Client: A proline sits in a loop in the middle of this site, between a helix and a patch of strands. The target is an HTH marR-type domain-containing protein from Streptomycetaceae, and the binder is a nanobody.

Target sequence: MAERSRARGLSYHHQLVLETLADQGPHARRDLAARIELPVADLSRAIGDLAARGLVQVMVVNIGGRHEVVTLTPAGTTELMALQDDMKSVQDLLLASITRGERAQLHYILRRVCATAARAGAGESATSPAPPGGPS

Starting binder: EVQLVESGGGVVQPGGSLRLSCAASGFTISSRSMYWYRQAAGIERELIATISTEGYIYYVDSVKGRFTISRDNSENTMYLQMNSLRAEDTGLYYCARFDLYAPGGFYWGQGTLVTVSS

Here is the predicted structure of the unmutated complex.
């Protein structure tokens, strides 16, 4: 019987899907593919795996026509929060030898790296993460 | 400084209605996915409803058809209209916003208590 300590194996693609749905809310399947910029097969596999685990749900909604929409389930939200807690614990272990100030700088840098990695499949040129500023 | 303040909770009889409000500050509510969670005593918080930036809405089966989520962007406020309330709807109701950089991944309000009792 597998112990809970090995029950995960949520991949990078699974984490991207969960985080995107948490941040942006329920998403039409096609819009999710465009936002994450994963190959369609990889995204479909990730959504299928998450749905099989009960972490997301694919449902039909009628807003501007019939759409398949992917959303977090309560279990998916719980799992994402657990992943966030695990990442913090690993950071604390790895950073035990550095000062509080150095940890603050590292956390800032890592958040930017993670945000950039999440957008890497989007094909956007990396630029300043300035607020969207452009009025037309 | 993101802040979420819930209000509108109270005591109501089964079959009754309540309207909860979530006043947001520090961000524009229409630019983010927003969530309603509830927590009964001794149970973990559970998602009950969400509204996306694109207007897609999700409800868990236990509230579908009875609860309606909405936003008023001019007041920067999200609402939860709760109809046909049942005893099992009793709990502390929270609004929330996901954020990669928030501690624990979410900004939460303090919660507003809903008690459904005969």

How do they meet?

Consultant: Numbering sequentially along each chain, with no antibody scheme, that proline is target P26, and the binder's CDR2 surrounds it with T50, S52 and Y56. CDR1 meets target residues L21 to G25, while the framework and CDR3 cover the target helix from P74 to M81. These structures and every binding effect that follows, however plausible, are computed rather than measured.

Client: In the first round, do Y58F and F98L weaken or strengthen the binder's grip?

Consultant: They are predicted to weaken it. Y58 in CDR2 rests against target T71, and F98 in CDR3 against target E19, A22, D23 and L80. One loses a hydroxyl and the other its aromatic ring, but the variant has no reliable pose, and the effects can't be separated. The start remains the working design.

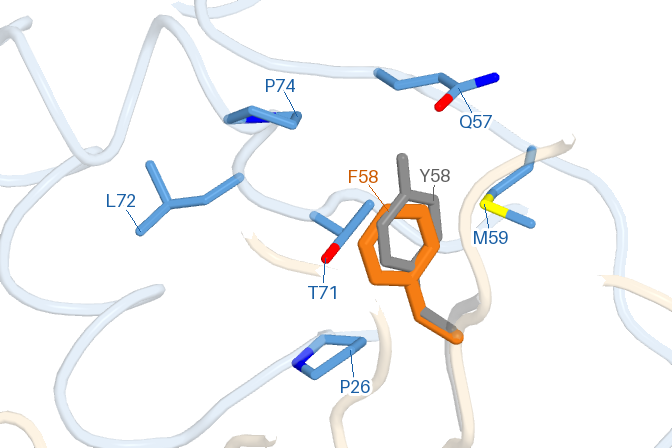
Y58F near target T71 and P74, overlaid on the earlier pose, with the old side chain gray, the new one orange and target residues blue. Each close-up shows one of several predicted models, with close polar atoms joined by dashes; the text follows the consensus of the predictions, so the two can differ.

Client: Is the binder worse than the working design after Y35F, S52N and Y56N?

Consultant: Yes, it is expected to bind worse. Y35 in CDR1 hydrogen-bonds to the backbone of target L21 and A22, which phenylalanine cannot do. S52 and Y56 both lie against target P26, where polar amides may fit poorly. The variant can't be placed with confidence, so any of them could be responsible.

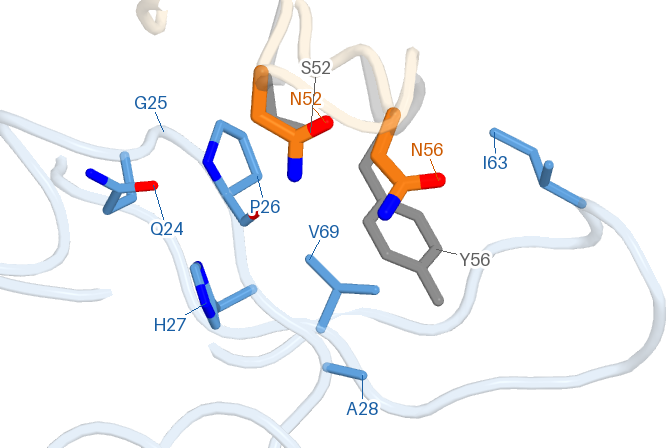
Y56N and S52N near target G25, P26 and V69, overlaid on the earlier pose.

Client: Will the S33R, I57V and Y101K variant bind worse?

Consultant: Yes, worse, by prediction. S33 in CDR1 touches target Q24 and hydrogen-bonds to the backbone of G25, whereas binder I57 and Y101 have little or no contact. Arginine may be too bulky so near the target loop, though no dependable pose confirms that.

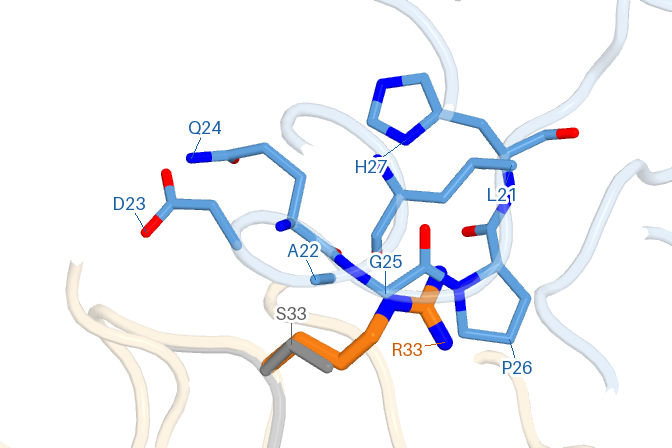
S33R near target D23, Q24 and G25, overlaid on the earlier pose.

Client: Does R32N loosen or tighten the grip?

Consultant: Neither, the computed grip is essentially unchanged. Both side chains at this CDR1 position only graze target D23. Elsewhere, the backbone of binder G104 gains a hydrogen bond to target D85, and binder F106 leaves target T77. R32 stays.

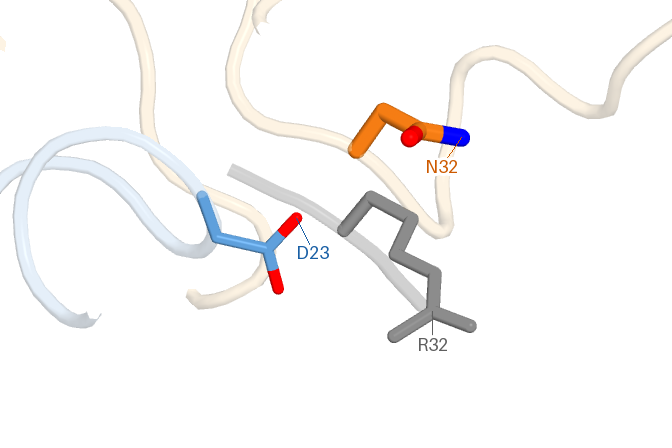
R32N beside target D23.

Client: Is it a worse binder after E54T?

Consultant: No, it is predicted to bind about the same. E54 in CDR2 sits near the like charge of target D31, while threonine is neutral and just brushes target P26. Any relief may be offset, since binder S33 and Y35 each lose a hydrogen bond to the target backbone, although T53 gains one. The mutation is not kept.

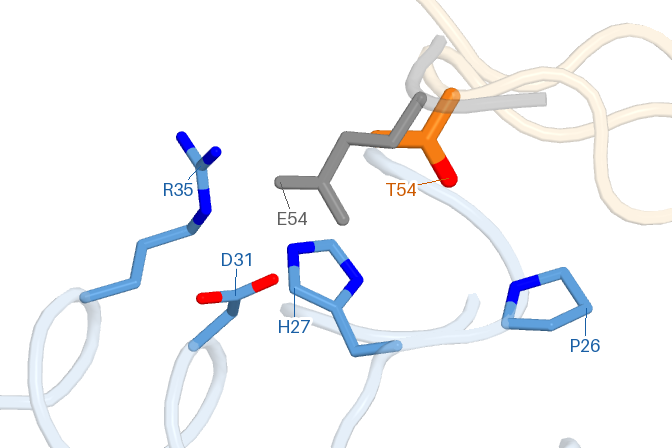
E54T near target P26, H27 and D31.

Client: Is the variant with Y35R and F106Y going to bind worse?

Consultant: Yes, the prediction is worse. Y35 gives up a ring lying on target A22 for a flexible, charged chain. F106 in CDR3 acquires a hydroxyl where it meets target T77 and the nonpolar M81. Either might disturb the fit, and the new pose is too uncertain to say.

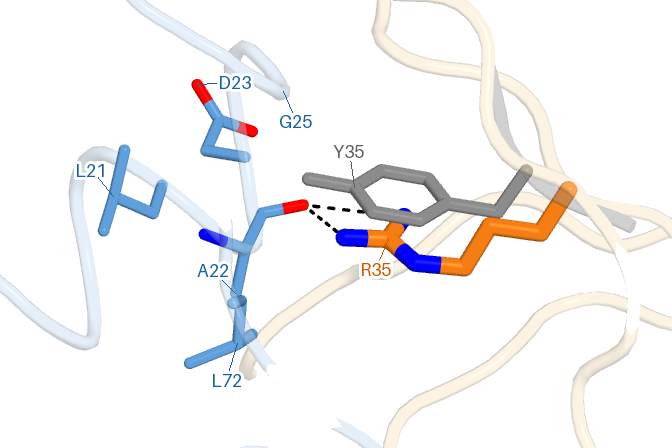
Y35R near target L21, A22 and L72.

Client: Does E54P weaken or strengthen its hold?

Consultant: Neither, the modelled hold is much the same. Proline removes the charge near target D31 and leans on H27, while binder S33 loses its bond to target G25. With threonine also making no difference, that repulsion seems to cost little. E54 stays.

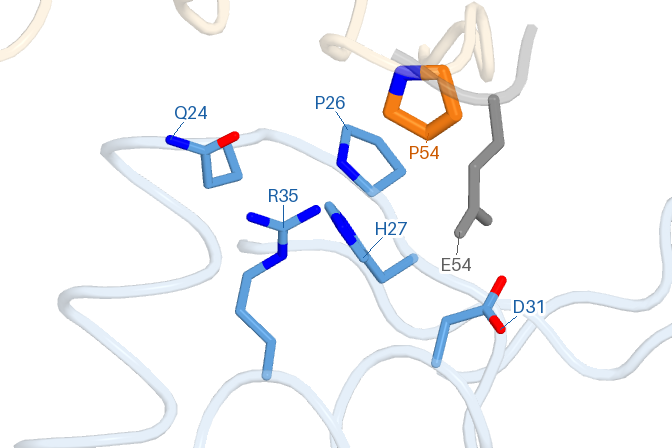
E54P near target H27 and D31.

Client: Do S33N, Y35E and Y56F leave the binder worse than the working design?

Consultant: Yes, its predicted binding is worse. S33 and Y35 both hydrogen-bond to the target backbone, and glutamate brings negative charge toward a target helix already bearing E19 and D23. Y56F keeps its ring and drops the hydroxyl. Without a trustworthy pose, the cause remains open.

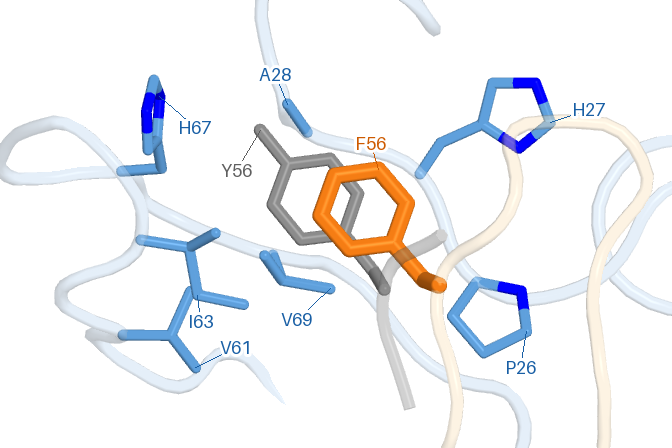
Y56F among target P26, V61, I63, H67 and V69.

Client: Will the F98Y variant bind worse?

Consultant: No, it is predicted to bind better, and it becomes the working design. The ring still lies against target A22, D23 and L80, though no longer E19, and the added hydroxyl hydrogen-bonds to target Q84. Gaining a polar partner while keeping most of the packing probably explains it. Other contacts adjust too: binder Y37 reaches target M81 and T53 bonds to the target backbone, while S33 and Y35 each lose such a bond.

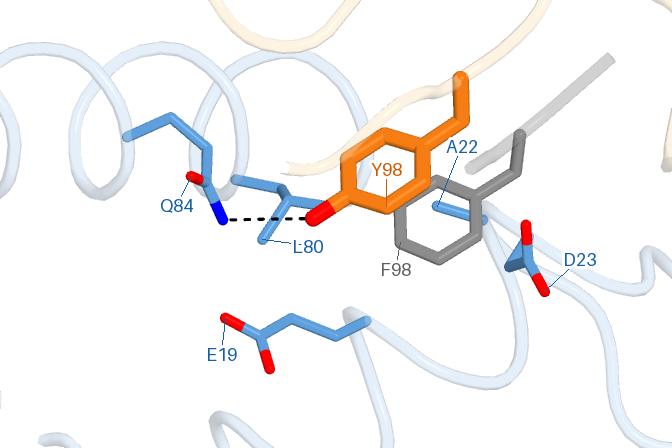
F98Y among target A22, D23, L80 and Q84.

Client: Does Y101N weaken or strengthen the grip?

Consultant: Neither, the expected grip hardly moves. Y101 in CDR3 now touches target A104, away from the main site, and asparagine finds no lasting partner. That contact appears dispensable, and the working design is unchanged.

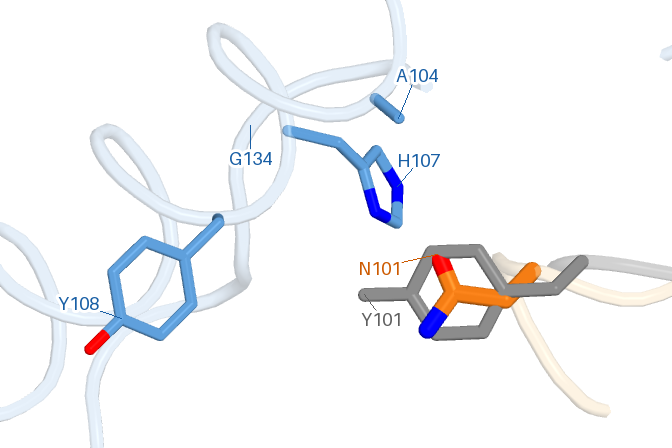
Y101N near target A104, H107 and Y108.

Client: Is the binder worse after L100K?

Consultant: No, it is computed to bind better, and K100 is carried forward. Leucine at this CDR3 position lies against target H107, whereas lysine merely skims target Q84. The contacts don't explain the gain, although a positive charge may suit the acidic surroundings of target E19.

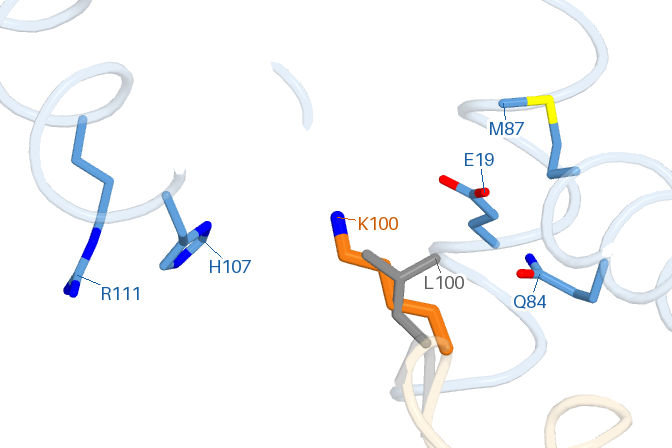
L100K near target E19, Q84 and H107.

Client: Is the Y58R variant going to bind worse?

Consultant: Yes, worse in the prediction. Tyrosine covers target T71 and P74, while arginine hydrogen-bonds to target Q57 and T71. The pose shifts, and despite some new contacts, binder Y37 loses its bond to target T77, and T50 and S52 lose contacts with target P26. I infer that a flat ring seats the binder better here.

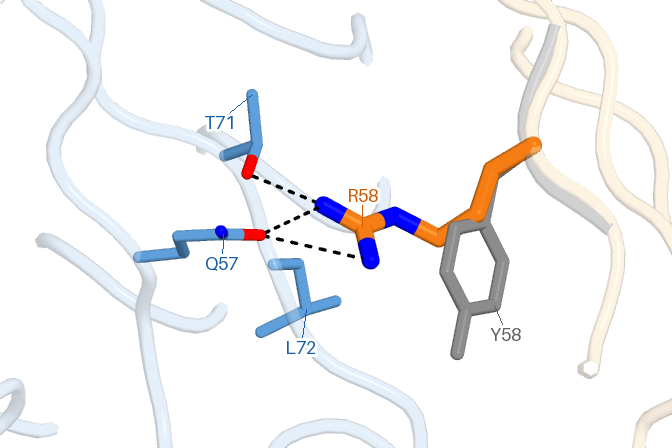
Y58R near target Q57 and T71, with the old binder overlaid on the new pose.

Client: Does K100V loosen or tighten the hold?

Consultant: It loosens the predicted hold, so lysine stays. Both residues scarcely reach target Q84, so direct contacts offer no explanation. Lysine outranking both leucine and valine suggests that charge or polarity matters here.

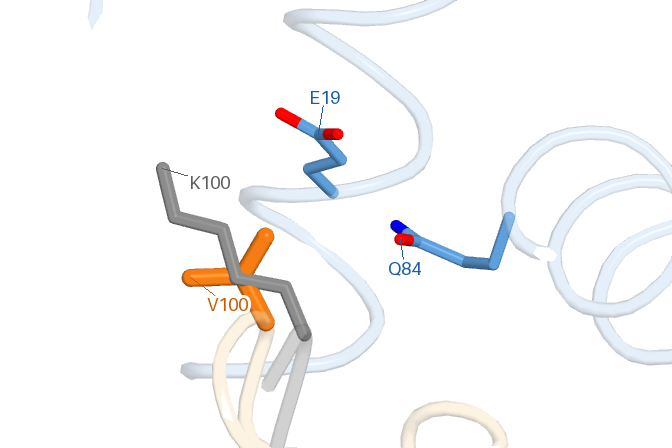
K100V near target E19 and Q84.

Client: After R32H, S33A and I57T, is it worse than the working design?

Consultant: No, it is modelled as binding better, and all three are kept. H32 hydrogen-bonds to target D23, where R32 by now forms a salt bridge. A33 preserves serine's backbone bond to target D23 and its contact with Q24, neither of which needs a hydroxyl. T57 in CDR2 stays at the fringe of target P26. With contacts both gained and lost elsewhere, no single mutation can take the credit.

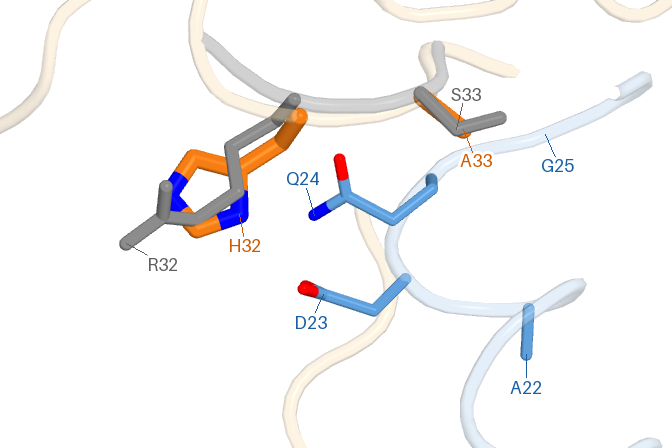
S33A and R32H beside target D23 and Q24.

Client: Will the variant with S52Y and K100R bind worse?

Consultant: Yes, far worse by prediction, with no reliable pose. The small S52 tucks against target G25 and P26 and hydrogen-bonds to the proline's backbone, leaving little apparent room for tyrosine. K100R keeps the charge at a position with scant contact. Crowding at 52 is the likelier cause, though this round doesn't isolate it.

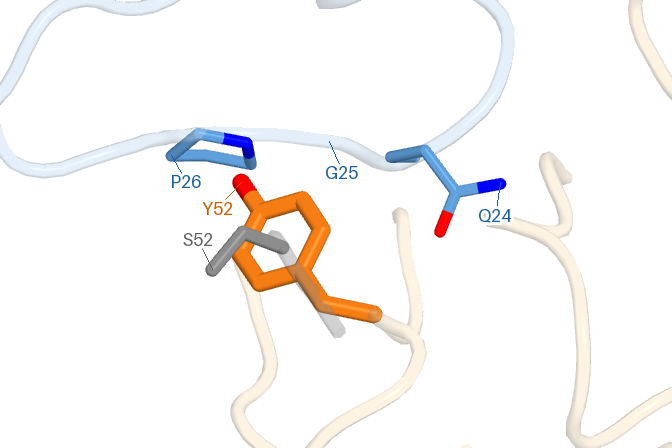
S52Y beside target Q24, G25 and P26.

Client: Do H32R and G104H weaken or strengthen the grip?

Consultant: They strengthen the predicted grip, and both join the working design. R32 restores the salt bridge to target D23. In CDR3, glycine hardly meets target M81 and D85, but histidine rests against D85 and hydrogen-bonds to it. Binder Y37 also regains its bond to target T77. Both mutations give a target acid a suitable partner, but their shares are unknown.

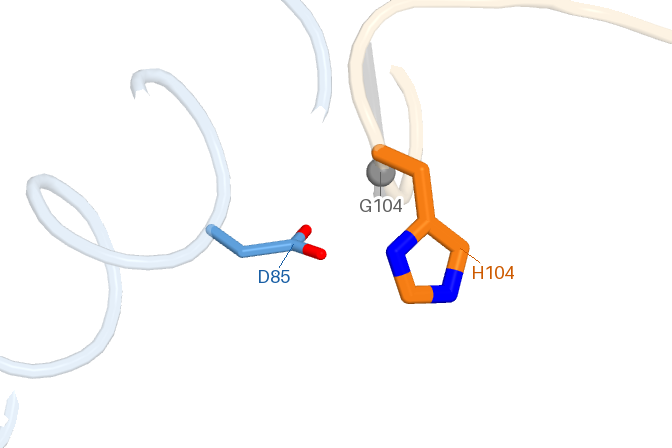
G104H beside target D85.

Client: Is it a worse binder after Y98V?

Consultant: Yes, it is expected to bind far worse. Tyrosine spans two target helices, touching A22 and D23 on one and L80 and Q84 on the other. Valine has neither that reach nor the hydroxyl, and the binder adopts a different pose, with V98 against target A22 and L72. Y98 appears to be an anchor, and it stays.

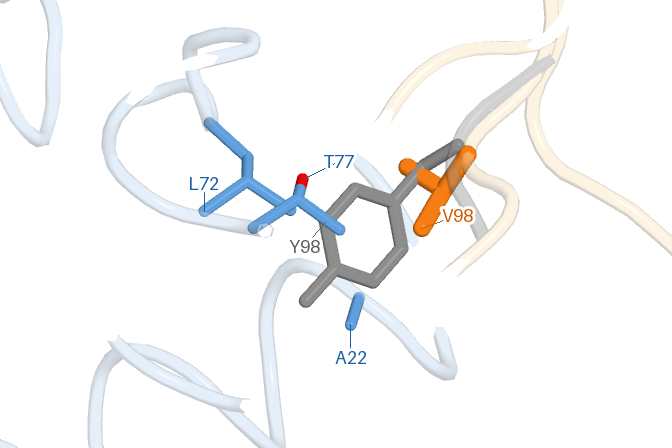
Y98V near target A22, L72 and T77, with the old binder overlaid on the new pose.

Client: Is the Y56I variant going to bind worse?

Consultant: No, about equally, as computed. Y56 touches target P26, V61, I63, H67 and V69 and hydrogen-bonds to H67, while isoleucine retains only P26. The wider contacts seem to add less than their extent suggests. The mutation is not adopted.

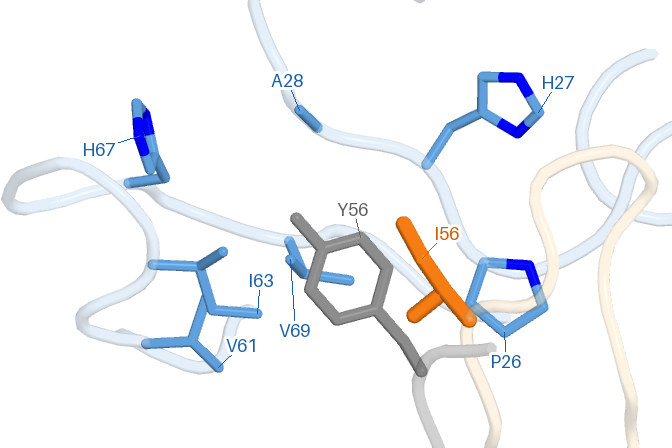
Y56I among target P26, V61, I63, H67 and V69.

Client: Which design ranks highest overall?

Consultant: The working design, which carries S33A, I57T, F98Y, L100K and G104H. It is predicted to bind far better than the start, with moderate confidence in the modelled interface.

Its sequence: EVQLVESGGGVVQPGGSLRLSCAASGFTISSRAMYWYRQAAGIERELIATISTEGYTYYVDSVKGRFTISRDNSENTMYLQMNSLRAEDTGLYYCARYDKYAPHGFYWGQGTLVTVSS

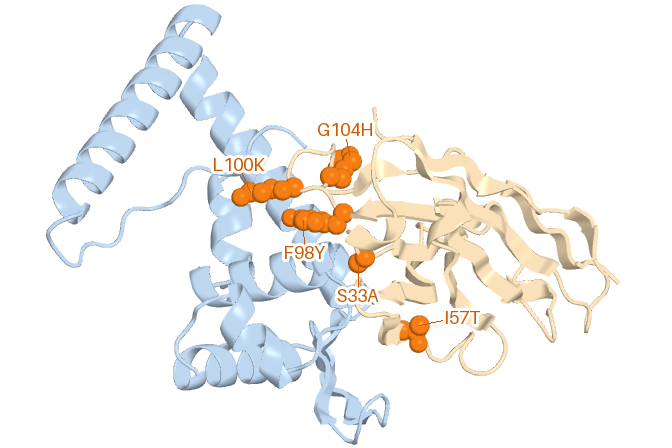
The whole final complex, with the target pale blue, the binder pale orange and side chains that differ from the start as orange spheres.

Client: So what does this target want from a binder?

Consultant: The predictions most clearly favor tyrosine at binder position 98, bridging two helices and bonding to target Q84. They also prefer tyrosine to arginine at 58, over target T71 and P74, and lysine to leucine or valine at 100.

Less directly, from combined mutations, they favor small residues at 33 and 52 against the target stretch from D23 to P26, and tyrosine at 35 to bond with the backbone of target A22. Binder R32 and H104 supply partners for target D23 and D85, while framework Y37, L47, V60 and W108 line the target helix from P74 to M81. Binder positions 54, 56 and 101 tolerate the single mutations tried.

The predictions argue against shrinking 98 or trading the ring at 58 for hydrogen bonds, and more tentatively against bulk at 33 or 52 and charge at 35.